# Reading a nanobody interface on an Aeromonas Hpt domain

The surface this nanobody covers is built from helices of an Hpt domain-containing protein from Aeromonas. It offers an acidic stretch, a patch of nonpolar side chains, and a helix bearing histidine, lysine and arginine.

Target sequence: GISWLTLFGDEEVARSMAREYLEANRQDGEDMMLALARQDTQALVETAHRIKGAARMVGQQALATEAAQLEAAARLKQLDRLDELGQTVQALMDAIRGEMELWLDE

Starting nanobody: QVQLVESGGGLVQAGGSLRLSCAASRSNLSFYTMGWYRQAPGKQRELVADIDPFGYIDYADSVKGRFTIARDNAKNTAYLQMNSLKPEDTAVYYCNAWSFASRGSDLWGQGTQVTVSS

Predicted complex (target, then binder):
């Protein structure tokens, strides 16, 4: 919503970036869930790193923080933490995607 | 066509320094995160450092305090200053540029060898 206009300064630019972020958010979420299912910690490090970077670019600090925790846990191969951290990251990604979809429909 | 042009690798004794550069040949990368990954023989590729368009920087724990990344957007270039090099820093270093709008189309350099002798 409003935070997107503040970040980009122009409503048309903000809406275009929001559409790009929605696509990236969906694809990154799928990649994360696949990496979790396969216990592929290298893929998870790389995907969490990108989720974190994208979240910073769109001002979503809570998501960036949780993605950083997932990235660190995957890098350390702390397998017992990955499912819970992944579920938290996915829930935040879903919530952000829902909010942006509603905003774009306005 | 966008290409990343890498320079600065080589052979150096432990304790020495090298400076890597990575420049885009034909595109504005101001909205990209730029950085380096490295891969030693028999090991998985790992992030060394990157810097996003807002100046946020991530370093691998193993290089913090020794390596410094910077970018010059006017030149479409990122720099990695590598000080206090150790034999375990020996690897091929790959420049990388990415953004969420370019998912699946990361830019990669061809890699440059860094070899640190004891």

Every structure and outcome here is computed by a prediction model, and none is measured in an assay. Residues are numbered sequentially along each chain, without an antibody numbering scheme.

At the start, the binder's CDR3 sets F100 among target M17, Y21, A54, M57 and V58, with R103 near target D28 and D31, and D106 opposite target R50. CDR2 meets target H49, K52, R56 and M57, while the framework reaches target Q42, E46 and H49. Each variant is made from the best design so far and compared with it, and substitutions always name binder residues.

## D106->P

What is the predicted verdict on D106->P: tighter, looser or the same binding?

Result: Looser. In CDR3, D106 forms a salt bridge with target R50. Proline has no charge to offer and makes no steady contact, and the binder's L47 also loses touch with target H49. The starting design stays.

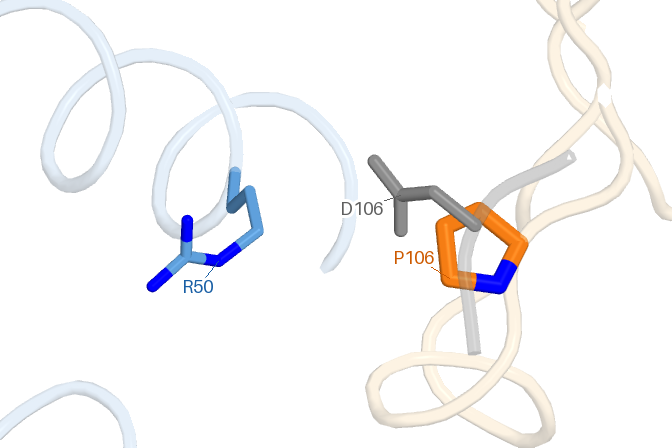
D106->P beside target R50, with the old side chain gray, the new one orange and target residues blue. These views use one predicted model apiece and draw its polar contacts as dashes; the text follows the consensus of the predictions, so the two can differ.

## D58->L + F100->Y + R103->N

How does D58->L + F100->Y + R103->N change predicted affinity?

Result: It lowers it sharply, and the binder adopts a different pose. In CDR2, L58 gives up aspartate's salt bridges to target K52 and R56, lying instead against R56, A64 and T65. Y100 leaves the nonpolar patch for target E46 and H49, and N103 trades the acidic stretch for a hydrogen bond to target Q42. No single substitution can be blamed.

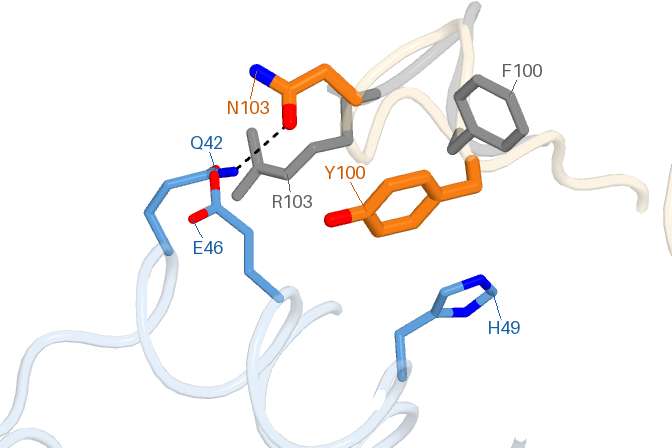
F100->Y and R103->N with target Q42, E46 and H49, the old binder laid onto the new pose.

## F54->T + Y56->L + F100->Y

Is modelled binding worse or better with F54->T + Y56->L + F100->Y?

Result: Much worse. In CDR2, T54 loses phenylalanine's contact with target M57, though L56 still rests against target R56. Y100 exchanges the whole nonpolar patch for target A24 alone. Its hydroxyl may suit that patch poorly, but the accompanying substitutions leave this uncertain.

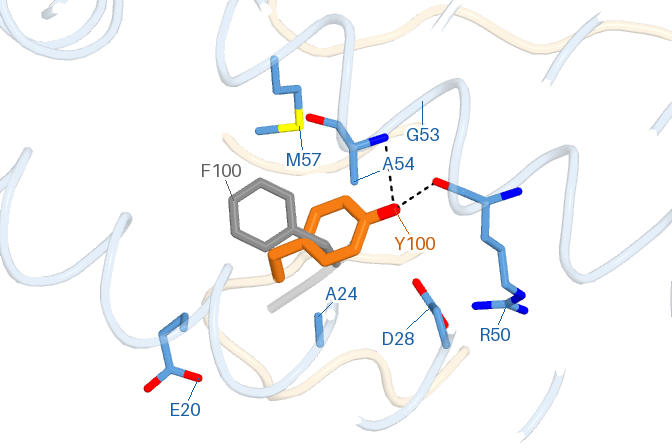
F100->Y with target residues including A24, A54 and M57.

## D106->V

True or false: D106->V strengthens predicted binding.

Result: False; it weakens. Nonpolar valine cannot replace the salt bridge to target R50 and finds no other partner. The binder's R103 also loses its hydrogen bond to target Q27.

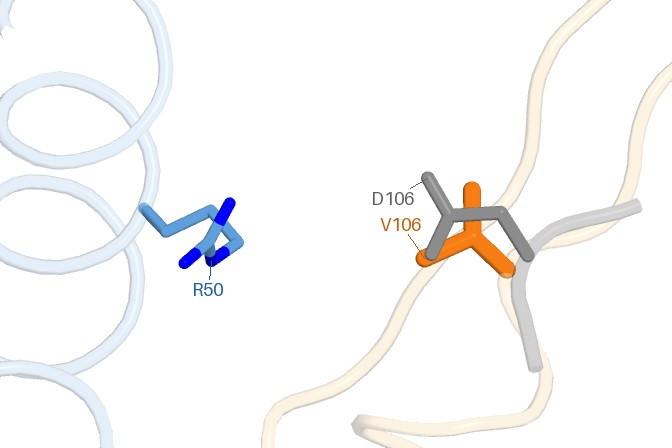
D106->V beside target R50.

## P53->S + F100->L + D106->S

Following P53->S + F100->L + D106->S, how does the binder compare with the best design so far?

Result: It is predicted to bind worse. In CDR2, S53 lacks proline's contact with target M57, and S106 lacks the bridge to target R50. The smaller L100 stays in the nonpolar patch but no longer reaches target M17 or V58. Any of these losses could contribute.

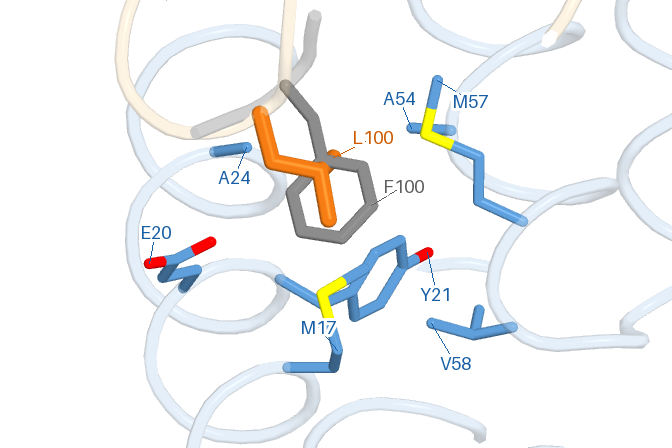
F100->L among target M17, Y21, A54, M57 and V58.

## F54->R

Where does F54->R stand relative to the best design so far?

Result: Ahead in predicted binding, so it is carried forward. F54 simply leans on target M57. Arginine keeps that contact and adds a hydrogen bond to the M57 backbone. A long side chain with a polar tip can do both jobs, which plausibly outweighs the loss of the hydrogen bond between binder R103 and target Q27.

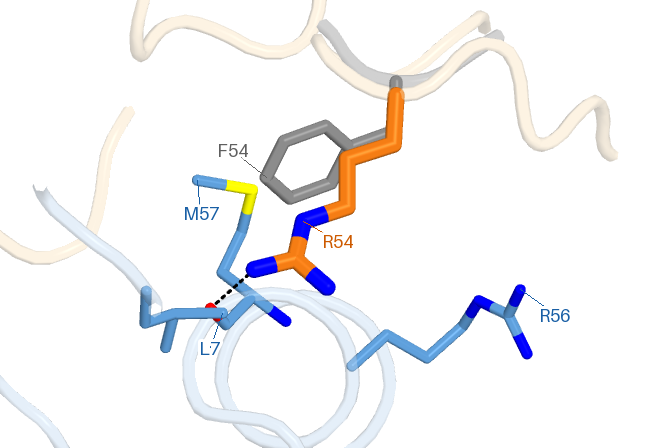
F54->R with target L7, R56 and M57.

## D106->G

Is binding predicted to be tighter, looser or the same with D106->G?

Result: Looser. Glycine has no side chain to pair with target R50. The binder's L47 and W98 also slip away from target H49 and G53, respectively, so the disturbance seems to spread.

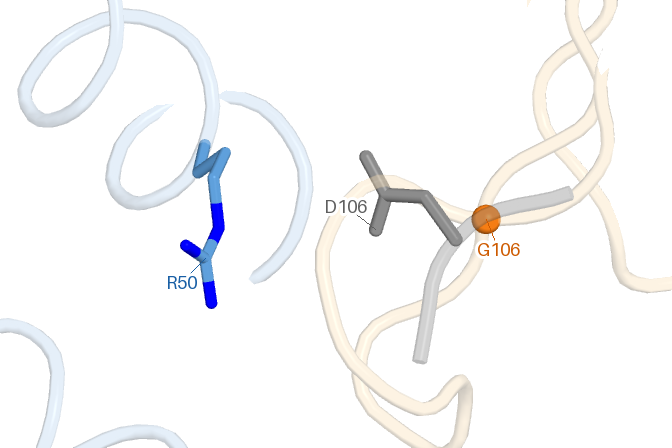
D106->G beside target R50.

## Y56->H + S102->Y + R103->Y

What does Y56->H + S102->Y + R103->Y do to predicted affinity?

Result: It raises it, and all three substitutions are kept. H56 lies against target R56, as tyrosine did. In CDR3, S102 has no steady contact, whereas Y102 covers target M17 and E20, while binder F100 withdraws from those residues and Y21.

R103, which by this stage bridges to target E20 and touches E23, gives way to a tyrosine that lies along target A24, Q27 and D31 and hydrogen-bonds to D31. The broad rings may cover this helix better, but the gain belongs to the set.

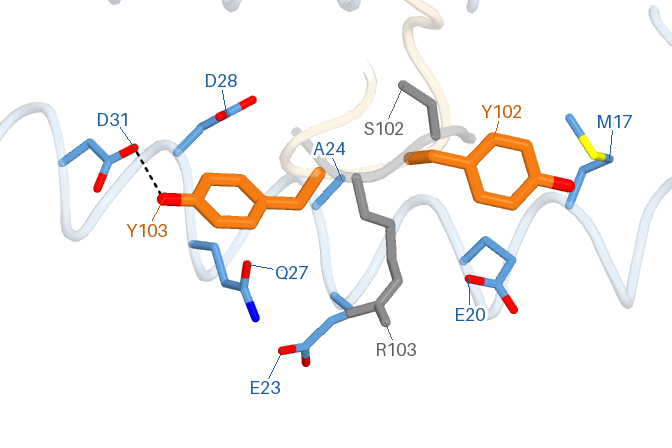
R103->Y and S102->Y with target M17, E20, A24, Q27 and D31.

## D58->L + A101->L + Y103->D

Does D58->L + A101->L + Y103->D make modelled binding worse or better?

Result: Far worse, and the model cannot place the binder reliably. The substitutions remove the acid facing target K52 and R56, enlarge a CDR3 alanine that only grazes target M17, E20, Y21 and A24, and put an acid where tyrosine met target D31. Each is a plausible liability, but no new contacts can be read.

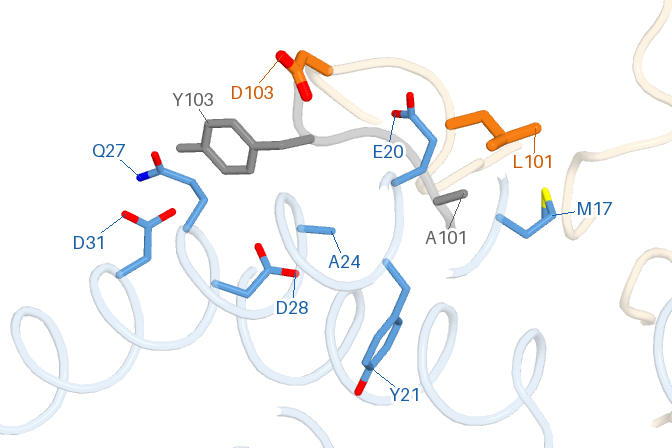
A101->L and Y103->D with target E20, Y21, A24, Q27 and D31.

## F31->M

True or false: F31->M improves predicted binding.

Result: False; it gets weaker. In CDR1, F31 rests against target F8, while methionine only brushes F8, M17 and M57. CDR3 shifts too, with F100 displacing Y102 at target M17 and E20. A rigid aromatic ring seems to fit here better than a flexible chain.

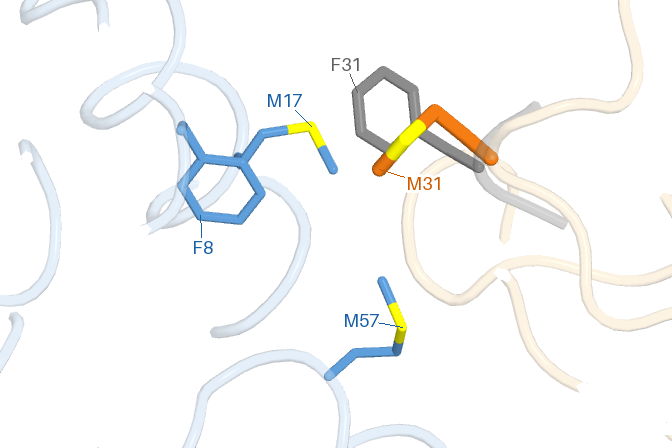
F31->M with target F8, M17 and M57.

## D106->E

After D106->E, how does the binder compare with the best design so far?

Result: It is expected to bind worse. Glutamate keeps the negative charge, yet the salt bridge to target R50 disappears. One extra methylene apparently misplaces the carboxylate, suggesting that geometry matters along with charge.

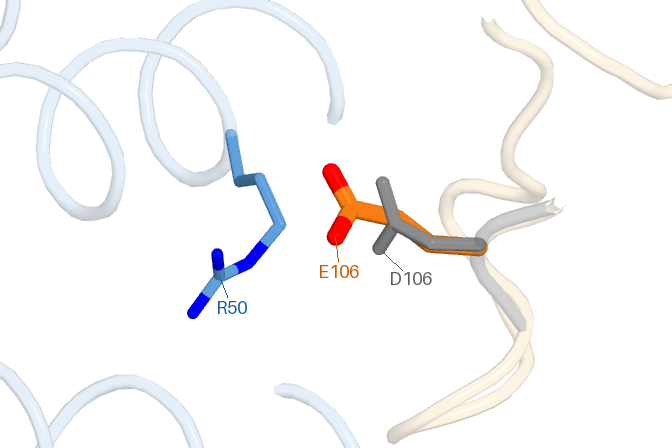
D106->E beside target R50.

## W98->V + F100->R + Y103->E

Where would you place W98->V + F100->R + Y103->E relative to the best design so far?

Result: Far behind in predicted binding, with no trustworthy pose. Before the change, W98 in CDR3 covers target R50 and G53, F100 sits among target L7, A54, M57 and V58, and Y103 bonds to target D31. Shrinking the first, charging the second and making the third acidic could each hurt, and their effects cannot be separated.

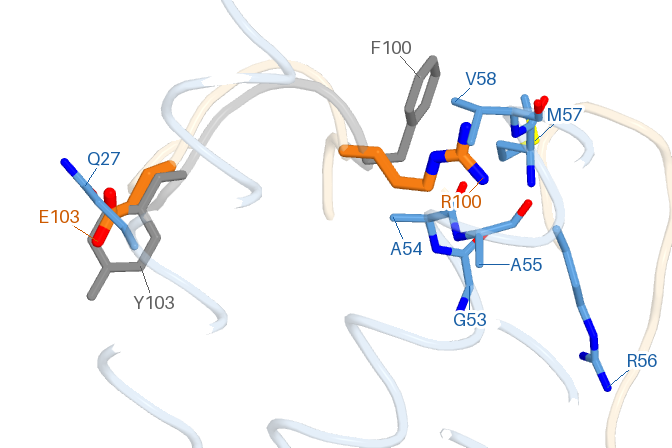
F100->R and Y103->E with target Q27, A54, M57 and V58, the variant laid onto the earlier design's pose.

## D58->N

What is the computed verdict on D58->N: tighter, looser or the same binding?

Result: Much looser, and the binder's placement becomes uncertain. D58 touches target H49 and forms salt bridges with K52 and R56. Asparagine is nearly the same size but neutral, so the charge is probably what counts.

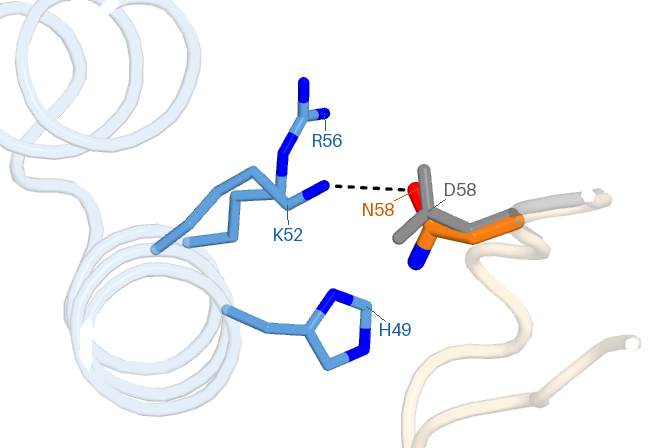
D58->N with target H49, K52 and R56.

## S99->H

How does S99->H change predicted affinity?

Result: It raises it, and H99 is carried forward. This CDR3 serine makes no steady contact, and histidine only skims target M17, while binder A101 settles against target Y21. The contacts explain little, though a subtle reshaping of the loop is possible.

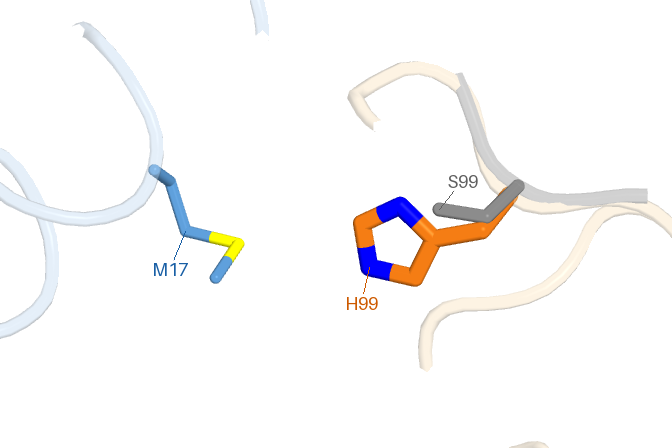
S99->H near target M17.

## P53->I

Is modelled binding worse or better with P53->I?

Result: Neither; it is about the same, and proline stays. Both nonpolar side chains lie against target M57. A backbone hydrogen bond appears between binder A101 and target Y21, without a clear benefit.

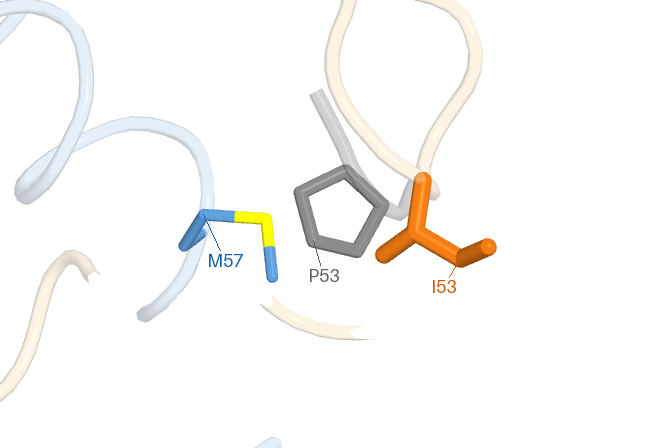
P53->I beside target M57.

## D106->G

True or false: on the design that now carries H99, D106->G strengthens predicted binding.

Result: False; it becomes far weaker. The bridge to target R50 vanishes again, and this time the framework's R45 loses its backbone hydrogen bond to target Q42. The intervening CDR3 substitutions do not make the aspartate dispensable.

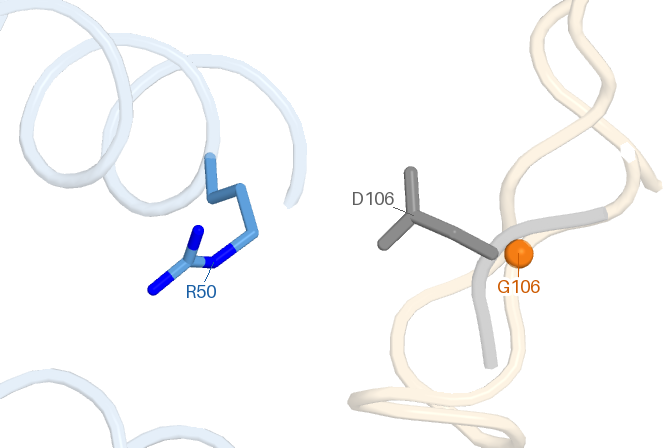
D106->G beside target R50.

## D50->E + A101->E + D106->G

With D50->E + A101->E + D106->G, how does the binder compare with the best design so far?

Result: It is predicted to bind far worse. In CDR2, E50 preserves the hydrogen bond to target H49. E101 trades alanine's contact with target Y21 for a place near the like-charged E20, and G106 abandons target R50. Binder R45 also loses its bridge to target E46. Since D106->G alone is already very costly, the other substitutions are hard to judge.

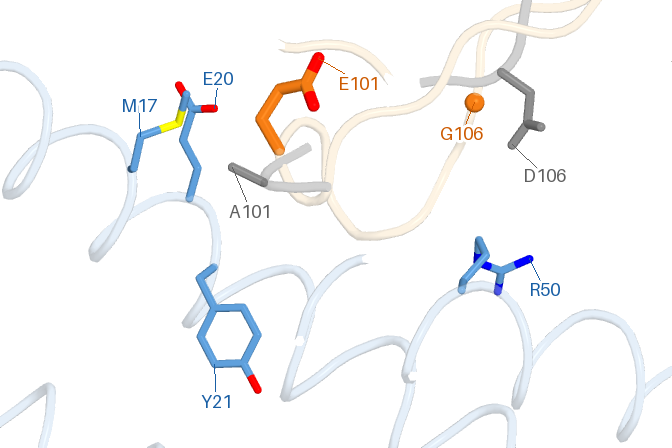
A101->E and D106->G with target M17, E20, Y21 and R50.

## Y103->E

Where does Y103->E stand against the best design so far?

Result: Behind in predicted binding. Glutamate keeps only the contact with target Q27, losing A24 and the hydrogen bond to D31. It offers less surface than tyrosine, and its charge probably suits this acidic stretch poorly.

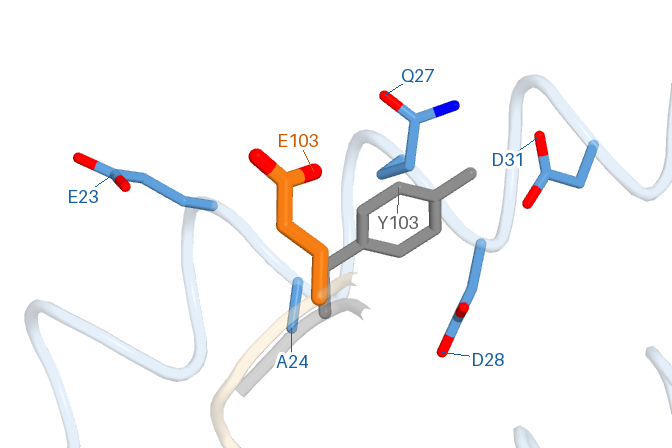
Y103->E with target A24, Q27, D28 and D31.

## D58->E

Is binding expected to be tighter, looser or the same with D58->E?

Result: About the same, and aspartate stays. Glutamate retains the salt bridges to target K52 and R56, though it leaves H49 and approaches the like-charged target E71. Unlike position 106, this site appears to accept either acid.

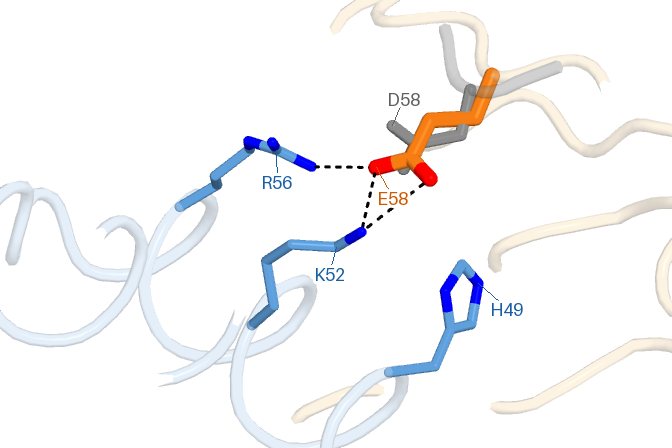
D58->E with target H49, K52 and R56.

## What this target wants from a binder

The best design overall carries F54->R + Y56->H + S99->H + S102->Y + R103->Y. It is predicted to bind far better than the start, with a confidently modelled interface.

Final sequence: QVQLVESGGGLVQAGGSLRLSCAASRSNLSFYTMGWYRQAPGKQRELVADIDPRGHIDYADSVKGRFTIARDNAKNTAYLQMNSLKPEDTAVYYCNAWHFAYYGSDLWGQGTQVTVSS

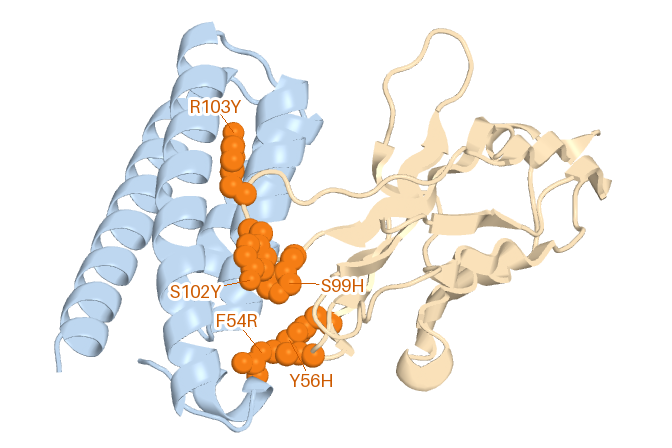
The final complex, with the target pale blue, the binder pale orange and side chains that differ from the start as orange spheres.

The predictions favor acids facing the target's basic residues: aspartate specifically at binder position 106, opposite R50, and aspartate or glutamate at 58, opposite K52 and R56. Around target M57, they favor a nonpolar residue at 53 and an arginine at 54 that reaches the backbone.

They also favor aromatic cover, with F31 against target F8 and Y103 along target A24, Q27 and D31. Binder W98 over target R50 and G53, F100 in the nonpolar patch, Y102 over target M17 and E20, and H56 against target R56 belong to the best design, though none is tested alone. H99 helps for unclear reasons. The framework's R45 and L47, along with D50, hold their contacts near target E46 and H49.

The predictions argue against neutralizing position 58, replacing D106, trading the ring at 31 for methionine, or placing an acid at 103, and possibly 101, beside the target's acidic stretch.